# Fitting a minibinder to a nucleotidyltransferase domain

The site on this nucleotidyltransferase domain-containing protein from Oscillospiraceae posed a problem of mixed chemistry. A helix displayed two aromatic rings, with arginines at one end and acidic loops and a short strand beyond the other. A binder had to cover nonpolar surface while paying for any water it stripped from the surrounding charges.

Target sequence: MKELDFIRDQIVRIADPTRIYLFGSYARGTQRPESDFDICIVARTENKRRLLTELYFLVEAEHPIDFLLYTPEEWEACLADELSFASQLSREGVLLYG

Starting binder, 93 residues: QSVIKELLKLIAKLLEEGNYEEADKAIRLLYALLSKEVKSAVSASERKKALKRRNFAKRILKLFAINIGDGDDDDDTFGKIIELVSRFWNRLQ

Structure prediction before any mutation:
């Protein structure tokens, strides 16, 4: 999907992530035309709030996006728990980058 | 459309005044009105335009929600919100 490629490339420039996943209705194929993208980003940051602020300010898209942000350390810690949301996302999400 | 423009003016004014309780209400109303426009669209062209307008409102809503209540002022978040409001205003032309 060309829009997802454009979104991915912007996120890479802004956050230098280790991984990007698509999740939610678009990943499940249950989306409607007006559905938002759900995008999970794994990236190093000393300030998650500041990075999320930059993402919402700078990323251009036609569809609205909901961002979810993990640091690599948080991501690995969550993956150790098979019941965590991150573990479900890693199994069921669509890898866009990384 | 004049309702959307008046809401954008109000949001900018409330943020500049530090009236965050009323700004939150105005931003949520903006998003609700634009969401209704998306649902009311009868063609793909109308829906695409409505989605772009709602995306501006979503970004404003998210920026506000991220920073309200914590008082973190090291990234000038409200300045960024005002900038998005201005960009949205210009796109209504």
């Amino acid at each position: 999907m060309k829009e997802l490629d454009f979104i991915r490339d912007q996120i890479v420039r802004i956050a230098d992530p280790t991984r990007i996943y698509l999740f939610g209705s678009y990943a499940r194929g249950t989306q409607r035309p007006e559905s938002d993208f759900d995008i999970c980003i794994v990236a190093r940051t000393e300030n998650k709030r500041r990075l999320l602020t930059e993402l919402y300010f700078l990323v251009e898209a036609e569809h609205p996006i909901d961002f979810l942000l993990y640091t690599p350390e948080e991501w690995e810690a969550c993956l150790a728990d098979e019941l965590s949301f991150a573990s479900q996302l890693s199994r069921e999400g669509v890898l866009l980058y990384g | 459309q004049s309702v959307i423009k008046e809401l954008l003016k109000l949001i900018a004014k409330l943020l500049e005044e530090g009236n965050y309780e009323e700004a939150d209400k105005a931003i949520r109303l903006l998003y609700a009105l634009l969401s209704k426009e998306v649902k009311s669209a009868v063609s793909a062209s109308e829906r695409k335009k409505a989605l772009k307008r709602r995306n501006f409102a979503k970004r404003i809503l998210k920026l506000f929600a991220i920073n309200i209540g914590d008082g973190d002022d090291d990234d000038d978040t409200f300045g960024k919100i005002i900038e998005l409001v201005s960009r949205f205003w210009n796109r209504l032309q």

All structures and binding effects here were inferred by computation, not observed. Each variant was made from the template, meaning the best design up to that point, and mutations always refer to the binder.

## 1. p.Lys48Glu/p.Lys52Tyr/p.Lys62Gln

In binder helix 3, Lys48 and Lys52 lay against target Glu62, the former in a salt bridge, while Lys62 touched target Tyr56 and paired with Asp66. The variant showed reduced predicted binding and was dropped. Glu48 lost contact, Tyr52 only grazed the acidic loop, and Gln62 kept both partners but offered Asp66 just a hydrogen bond. Losing the salt bridges probably contributed.

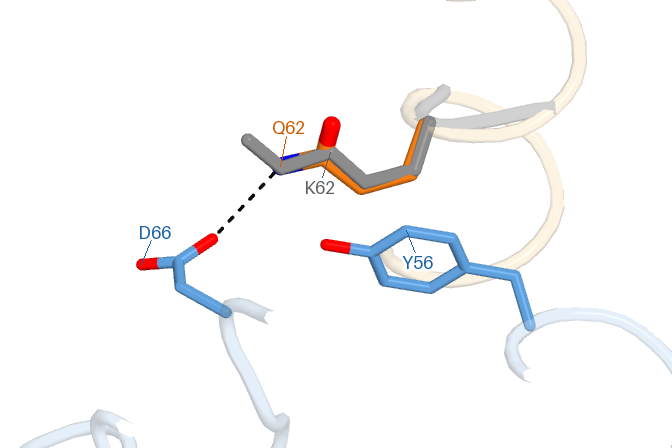
The p.Lys62Gln site, with the old side chain gray, the new one orange, and target Tyr56 and Asp66 blue. The close-ups each come from a single predicted structure, whose polar contacts are dashed; only those that persist from model to model count as bonds in the text.

## 2. p.Arg54Glu

Arg54, in helix 3, hydrogen-bonded to the backbone of target Glu34 and paired with Asp36. The computed effect of the mutation was favorable, and the variant became the template. Glu54 rested against target Pro64 but sat near the like charge of Asp36, so the contacts did not readily explain the gain.

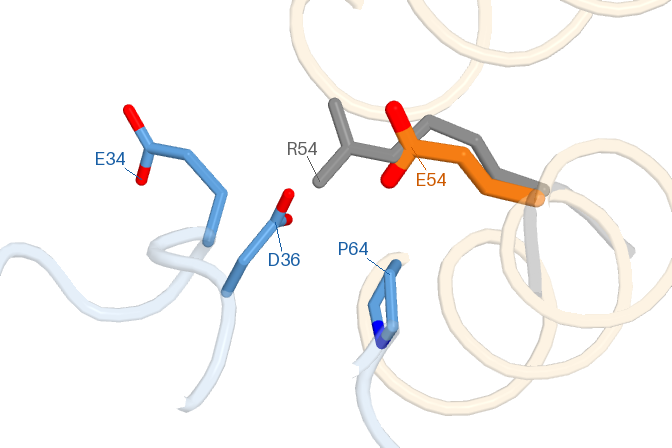
The p.Arg54Glu site beside target Glu34, Asp36 and Pro64.

## 3. p.Leu84Phe

Leu84, in helix 4, leaned on target Phe57. The variant was predicted to bind far less tightly than the template. Phe84 still met that ring, but binder Arg87 lost its salt bridge to target Glu60, while binder Arg59 gained a hydrogen bond to the backbone of target Val59. The bulkier side chain may have disturbed a close fit.

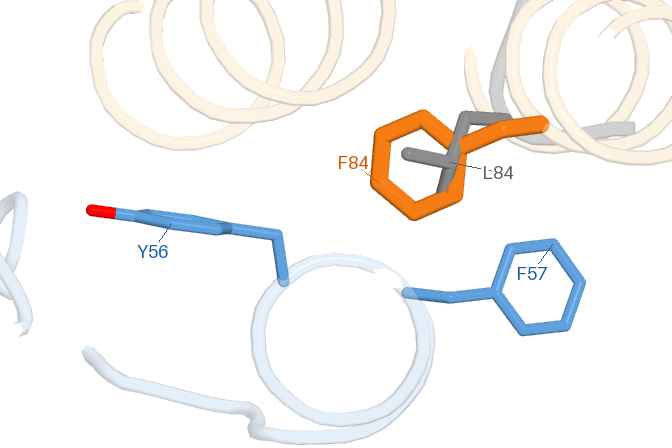
The p.Leu84Phe site with target Tyr56 and Phe57.

## 4. p.Lys58Leu

Lys58, in helix 3, formed salt bridges with target Asp36 and Asp66 and touched Pro64. With leucine there, the modelled binder appeared to bind about as tightly, and the template stayed. Leu58 retained only the proline contact, suggesting that the ion pairs had barely repaid their desolvation cost.

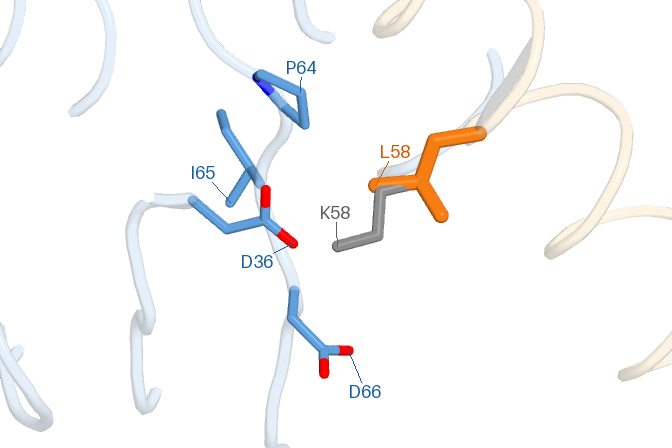
The p.Lys58Leu site among target Asp36, Pro64, Ile65 and Asp66.

## 5. p.Lys48Arg/p.Arg59Asn/p.Asp74Pro

Lys48 paired with target Glu62, and loop residue Asp74 had no stable partner. Arg59, in helix 3, hydrogen-bonded to the backbone of target Tyr56 and Phe57 and paired with Glu60. The variant showed greatly reduced predicted binding.

Arg48 and Pro74 made no lasting contact. Asn59 touched both aromatic residues but kept only the Tyr56 hydrogen bond. The binder shifted, gaining helix 4 contacts while leaving target Pro33 and Glu34. Losing the reach and charge of Arg59 was a plausible cause, though not isolated.

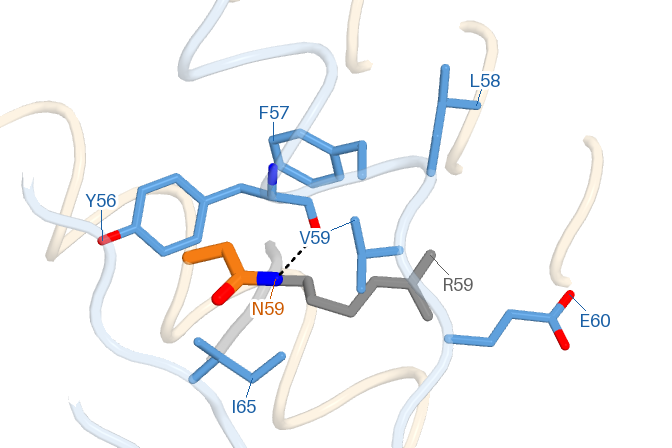
The p.Arg59Asn site with target Tyr56 through Glu60 and Ile65.

## 6. p.Arg59Tyr/p.Lys62Pro/p.Glu83Ile

Arg59 held the end of the target helix, Lys62 met target Tyr56 and Asp66, and Glu83, in helix 4, touched target Phe57. The computed verdict was strongly unfavorable. The binder could not be placed reliably, leaving its new contacts unknown. Both positive charges were gone, and proline, which lacks an amide hydrogen, may also have distorted helix 3.

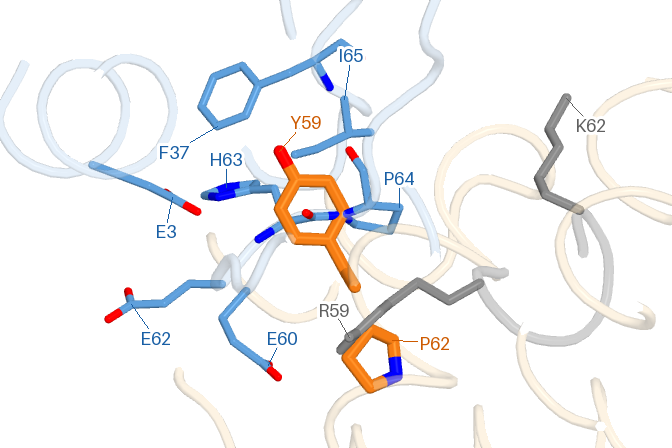
The p.Arg59Tyr/p.Lys62Pro mutations overlaid on the template pose, near target Glu60, Glu62, His63, Pro64 and Ile65.

## 7. p.Phe56Tyr/p.Lys58His/p.Ile66Leu

Along helix 3, Phe56 had no steady target partner, Lys58 met target Asp36, Pro64 and Asp66, and Ile66 lay against target Arg49, Leu52 and Tyr56. The predicted complex was tighter, and all three mutations were carried forward.

His58 kept the proline contact and hydrogen-bonded to target Asp66, Leu66 covered target Leu52 and Tyr56, and the binder's new Tyr56 remained unengaged. Histidine may have supplied a polar bond at less desolvation cost than lysine, but no single mutation could take the credit.

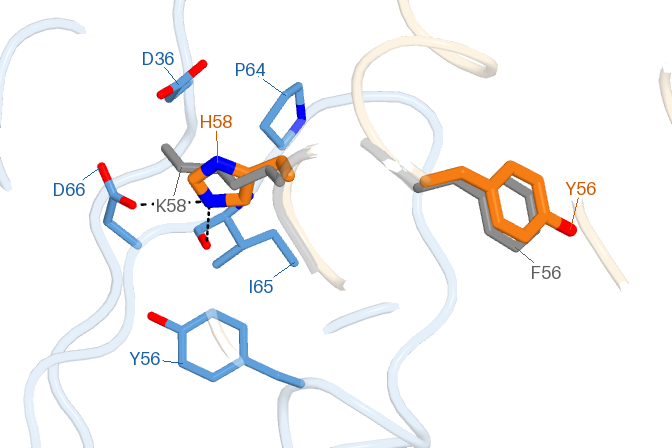
The p.Phe56Tyr/p.Lys58His sites with target Asp36, Tyr56, Pro64, Ile65 and Asp66.

## 8. p.Leu66Ala/p.Asp73Phe/p.Leu84Gly

Leu66 covered target Leu52 and Tyr56, and Leu84 covered Phe57. In this template, loop residue Asp73 paired with target Arg49. With these mutations, the modelled binder appeared to bind far less tightly. No credible arrangement emerged. Truncating both leucines probably removed important nonpolar packing, although the lost charge or glycine's poor helix propensity could also have mattered.

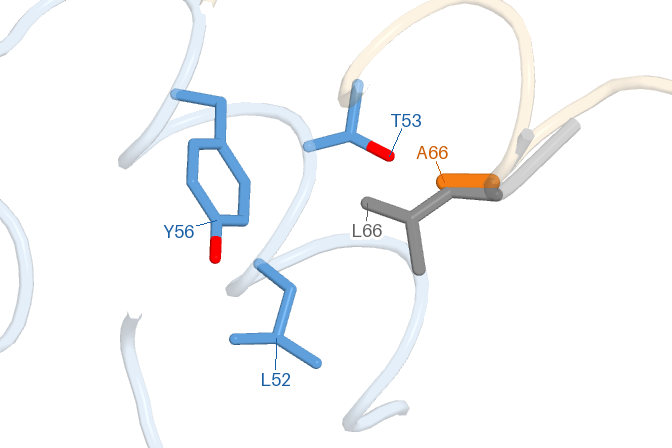
The p.Leu66Ala mutation overlaid on the template pose, beside target Leu52, Thr53 and Tyr56.

## 9. p.Arg59Asp/p.Asn67Asp/p.Thr77Gly

Arg59 engaged the target backbone and Glu60. Asn67, in helix 3, hydrogen-bonded to target Thr53, which Thr77 brushed from helix 4. The variant showed sharply reduced predicted binding, and its position on the target was unresolved. One likely problem was that Asp59 would present a negative charge to backbone carbonyls and a glutamate.

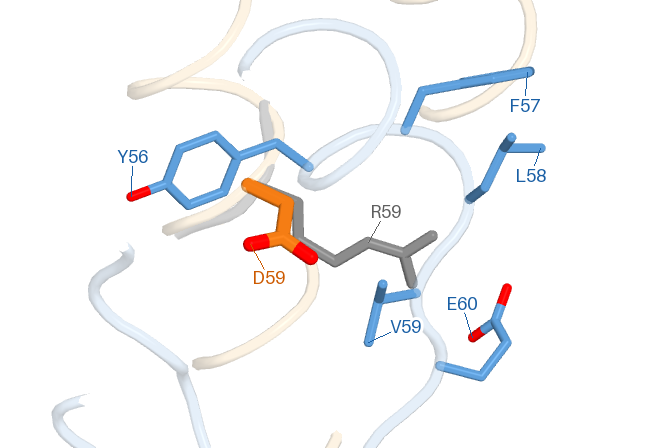
The p.Arg59Asp mutation overlaid on the template pose, with target Tyr56 through Glu60.

## 10. p.Asn55Val/p.Leu63Met/p.Lys80Leu

In helix 3, Asn55 hydrogen-bonded to the backbone of target Ala61 and touched His63 and Pro64, while Leu63 sat among target Thr53, Tyr56 and Phe57. Lys80, in helix 4, lay across Thr53 and Phe57. The computed effect was favorable, and this variant became the template.

Val55 kept the packing without the hydrogen bond, Met63 kept leucine's partners, and Leu80 touched only Phe57. Binder Lys52 left target Glu62, and binder Glu54 left target Pro64 and the like-charged Asp36. Cheaper burial of nonpolar side chains and reduced repulsion may both have helped.

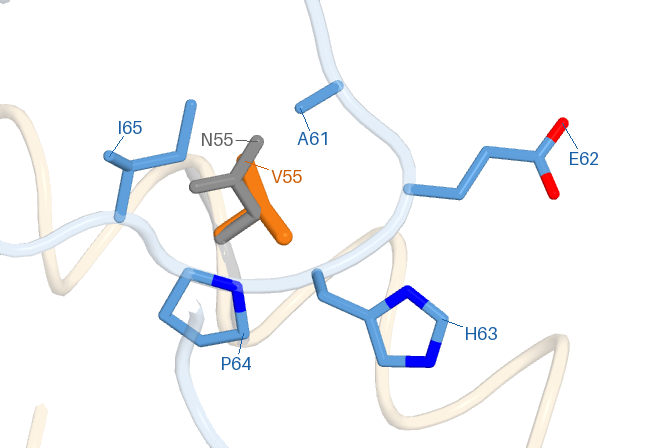
The p.Asn55Val site against target Ala61 through Ile65.

## 11. p.Asn67Gln/p.Asp74Gln/p.Thr77Leu

Asn67 now hydrogen-bonded to target Arg49 and Thr53, Asp74 paired with target Arg50, and Thr77 rested on Thr53. The variant was predicted to bind about as tightly as the template and was not adopted. Gln67 kept the Thr53 bond, Leu77 kept the packing, and Gln74 skimmed Arg49. The lost arginine interactions seemed either minor or compensated.

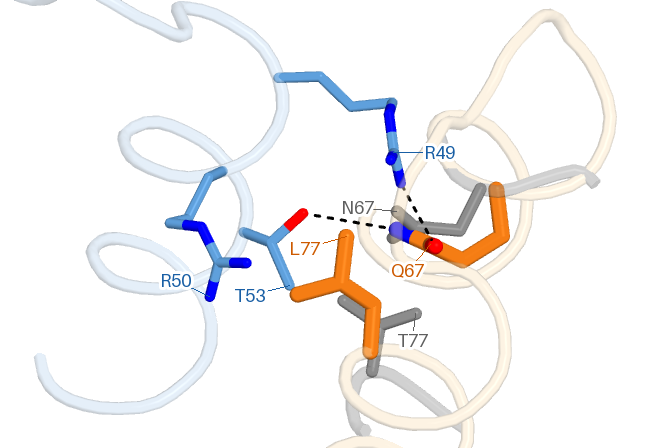
The p.Asn67Gln/p.Thr77Leu sites with target Arg49, Arg50 and Thr53.

## 12. p.Asp74Gln

Here Asp74, the loop partner of target Arg50, was changed alone. The modelled binder appeared to hold the target about as tightly, and the template stood. Gln74 found no regular partner, so this salt bridge was probably worth little, as is common for ion pairs on flexible loops.

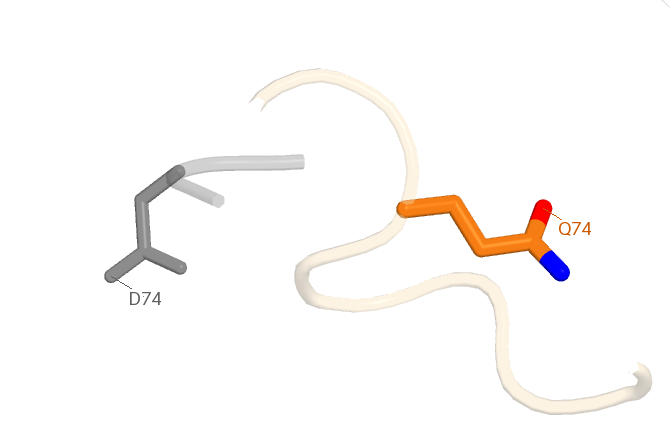
The p.Asp74Gln site, with the template overlaid on the variant's pose and no target residue near enough to draw.

## 13. p.Lys62Leu/p.Asn67Ser/p.Asp72Glu

Lys62 spanned target Tyr56 and Asp66, Asn67 bonded to target Arg49 and Thr53, and loop residue Asp72 paired with Arg49. The variant showed much weaker predicted binding, with no dependable docking geometry. Leucine could not have paired with Asp66, and serine may have been too short to replace asparagine, but their effects were inseparable.

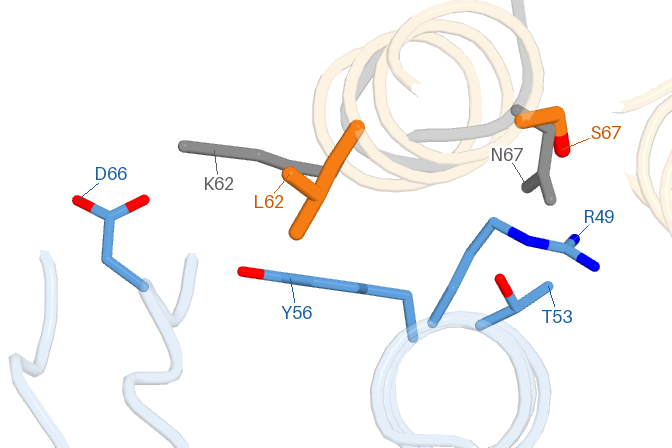
The p.Lys62Leu/p.Asn67Ser mutations overlaid on the template pose, with target Arg49, Thr53, Tyr56 and Asp66.

## 14. p.Val38Thr/p.Val55Thr/p.Met63Val

Val38, in helix 2, touched target Glu34; Val55 met target His63 and Pro64; and Met63 reached target Thr53, Tyr56 and Phe57. The computed call was unfavorable.

Both threonines kept the old contacts, but Val63 reached only Tyr56. Binder Thr77 and Arg87 lost their packing against the target helix, and binder Glu54 returned toward target Asp36 and Pro64. The short, branched valine may have left the center of the interface underfilled.

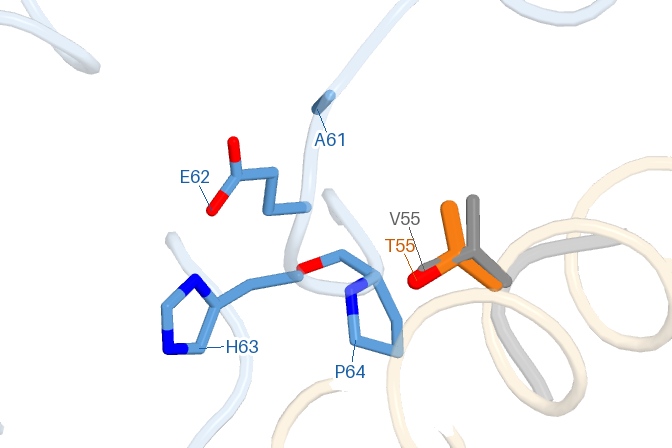
The p.Val55Thr site beside target Ala61 through Pro64.

## 15. p.His58Phe/p.Leu66Asn/p.Glu83Ala

His58 engaged target Pro64 and Asp66, Leu66 covered target Leu52 and Tyr56, and Glu83 flanked target Phe57. The predicted complex was far weaker than the template's, and too uncertain to read contacts from. Placing a polar amide on a nonpolar patch and removing histidine's hydrogen bond were both plausible costs.

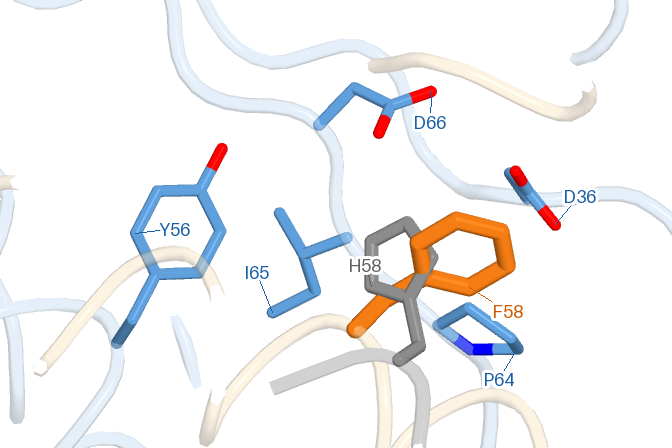
The p.His58Phe mutation overlaid on the template pose, among target Asp36, Tyr56, Pro64, Ile65 and Asp66.

## 16. p.Lys62Tyr

Lys62 lay along target Tyr56 and ended in a salt bridge to Asp66. With tyrosine there, the modelled binder appeared to bind less tightly. Tyr62 kept the aromatic neighbor but lost the ion pair, and binder Arg47 slipped from target Pro33. Consistent with the variants carrying glutamine, proline or leucine here, this suggested that the charge mattered.

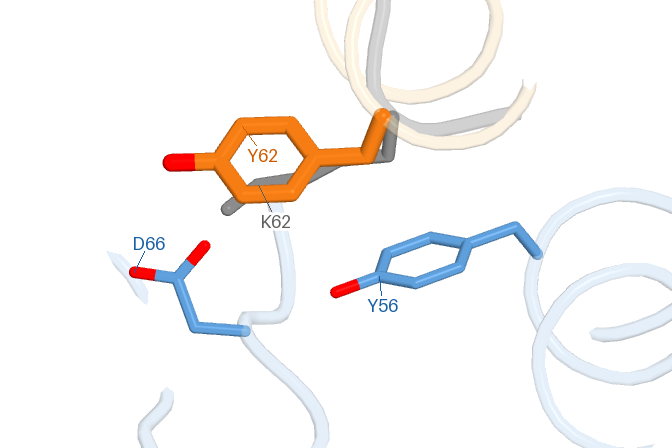
The p.Lys62Tyr site with target Tyr56 and Asp66.

## 17. p.Asp72Glu/p.Asp74Ser/p.Glu83Gln

Asp72 and Asp74 paired with target Arg49 and Arg50, respectively, and Glu83 touched target Phe57. The variant showed essentially unchanged predicted binding and was not kept. Glu72 only brushed Arg49, Ser74 disengaged, and Gln83 stayed on Phe57. The loop's ion pairs may have been dispensable, or offset by a salt bridge gained between binder Arg87 and target Glu60.

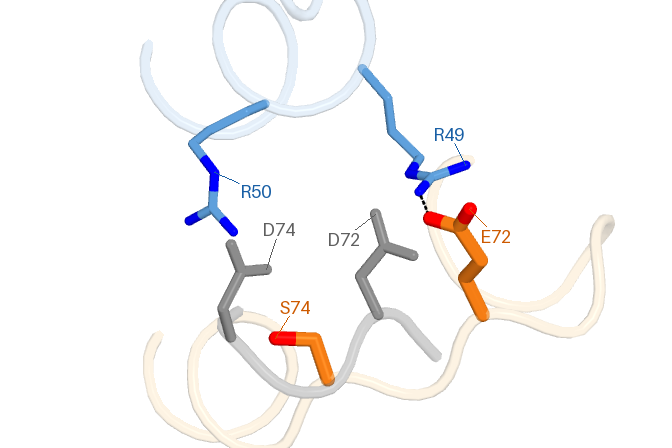
The p.Asp72Glu/p.Asp74Ser sites near target Arg49 and Arg50, with the template overlaid on the variant's pose.

## 18. p.Arg59Tyr/p.Leu84Lys/p.Arg87Ala

Arg59 bonded to the end of the target helix and Glu60, while Leu84 and Arg87 met target Phe57 from helix 4. The computed effect was strongly unfavorable, and no trustworthy binding mode was found. Losing the Arg59 network while putting a charge against Phe57 and trimming its cover probably undermined both helices' hold.

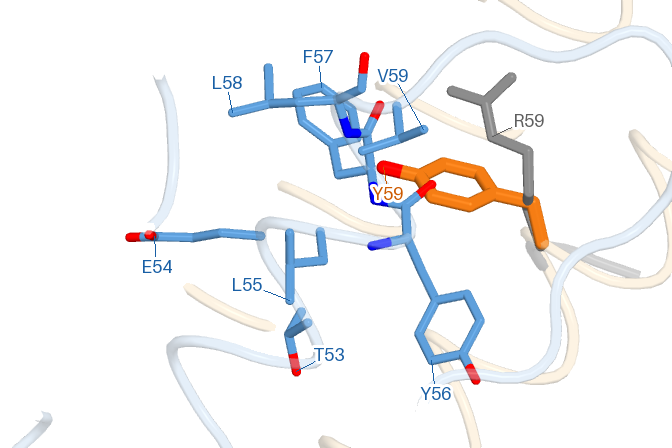
The p.Arg59Tyr mutation overlaid on the template pose, beside target Thr53 through Val59.

## The final design

The best design was variant 10, predicted to bind far better than the start. It carried p.Arg54Glu/p.Asn55Val/p.Phe56Tyr/p.Lys58His/p.Leu63Met/p.Ile66Leu/p.Lys80Leu, and its interface was modelled with confidence.

Final sequence: QSVIKELLKLIAKLLEEGNYEEADKAIRLLYALLSKEVKSAVSASERKKALKREVYAHRILKMFALNIGDGDDDDDTFGLIIELVSRFWNRLQ

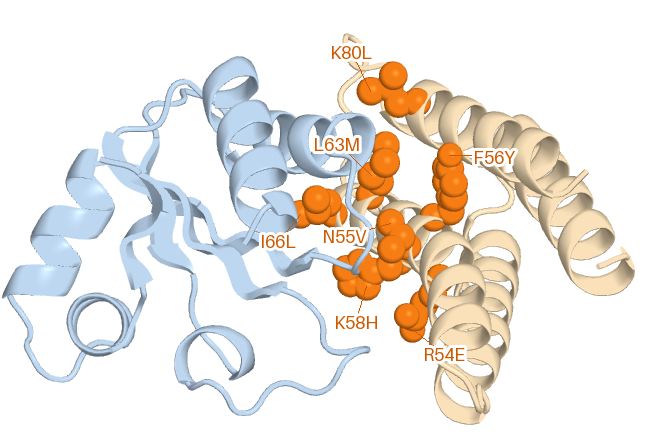
The whole final complex, with the target pale blue, the binder pale orange, and side chains that differ from the start as orange spheres.

## What this target wants from a binder

The predictions favored a nonpolar center over target Leu52, Thr53, Tyr56 and Phe57, supplied by binder Met63, Leu66, Leu80 and Leu84, with Val55 against target His63 and Pro64. Size seemed to matter: phenylalanine at binder position 84 was very costly by itself, and combinations putting small or polar residues at 63, 66 or 84 all fared worse.

They also favored two long, positively charged binder side chains: Arg59 for the end of the target helix and Glu60, and Lys62 for target Tyr56 and Asp66. Every variant replacing either lost predicted binding, although only Lys62 was tested alone. Other salt bridges counted for less. Binder position 58 tolerated leucine and ended as histidine, Asp74 was replaceable, and position 54 preferred glutamate to arginine for unclear reasons.

On these predictions, the changes to avoid were removing the charges at binder positions 59 and 62, hollowing out or crowding the nonpolar center, and probably putting proline or glycine into the contacting helices.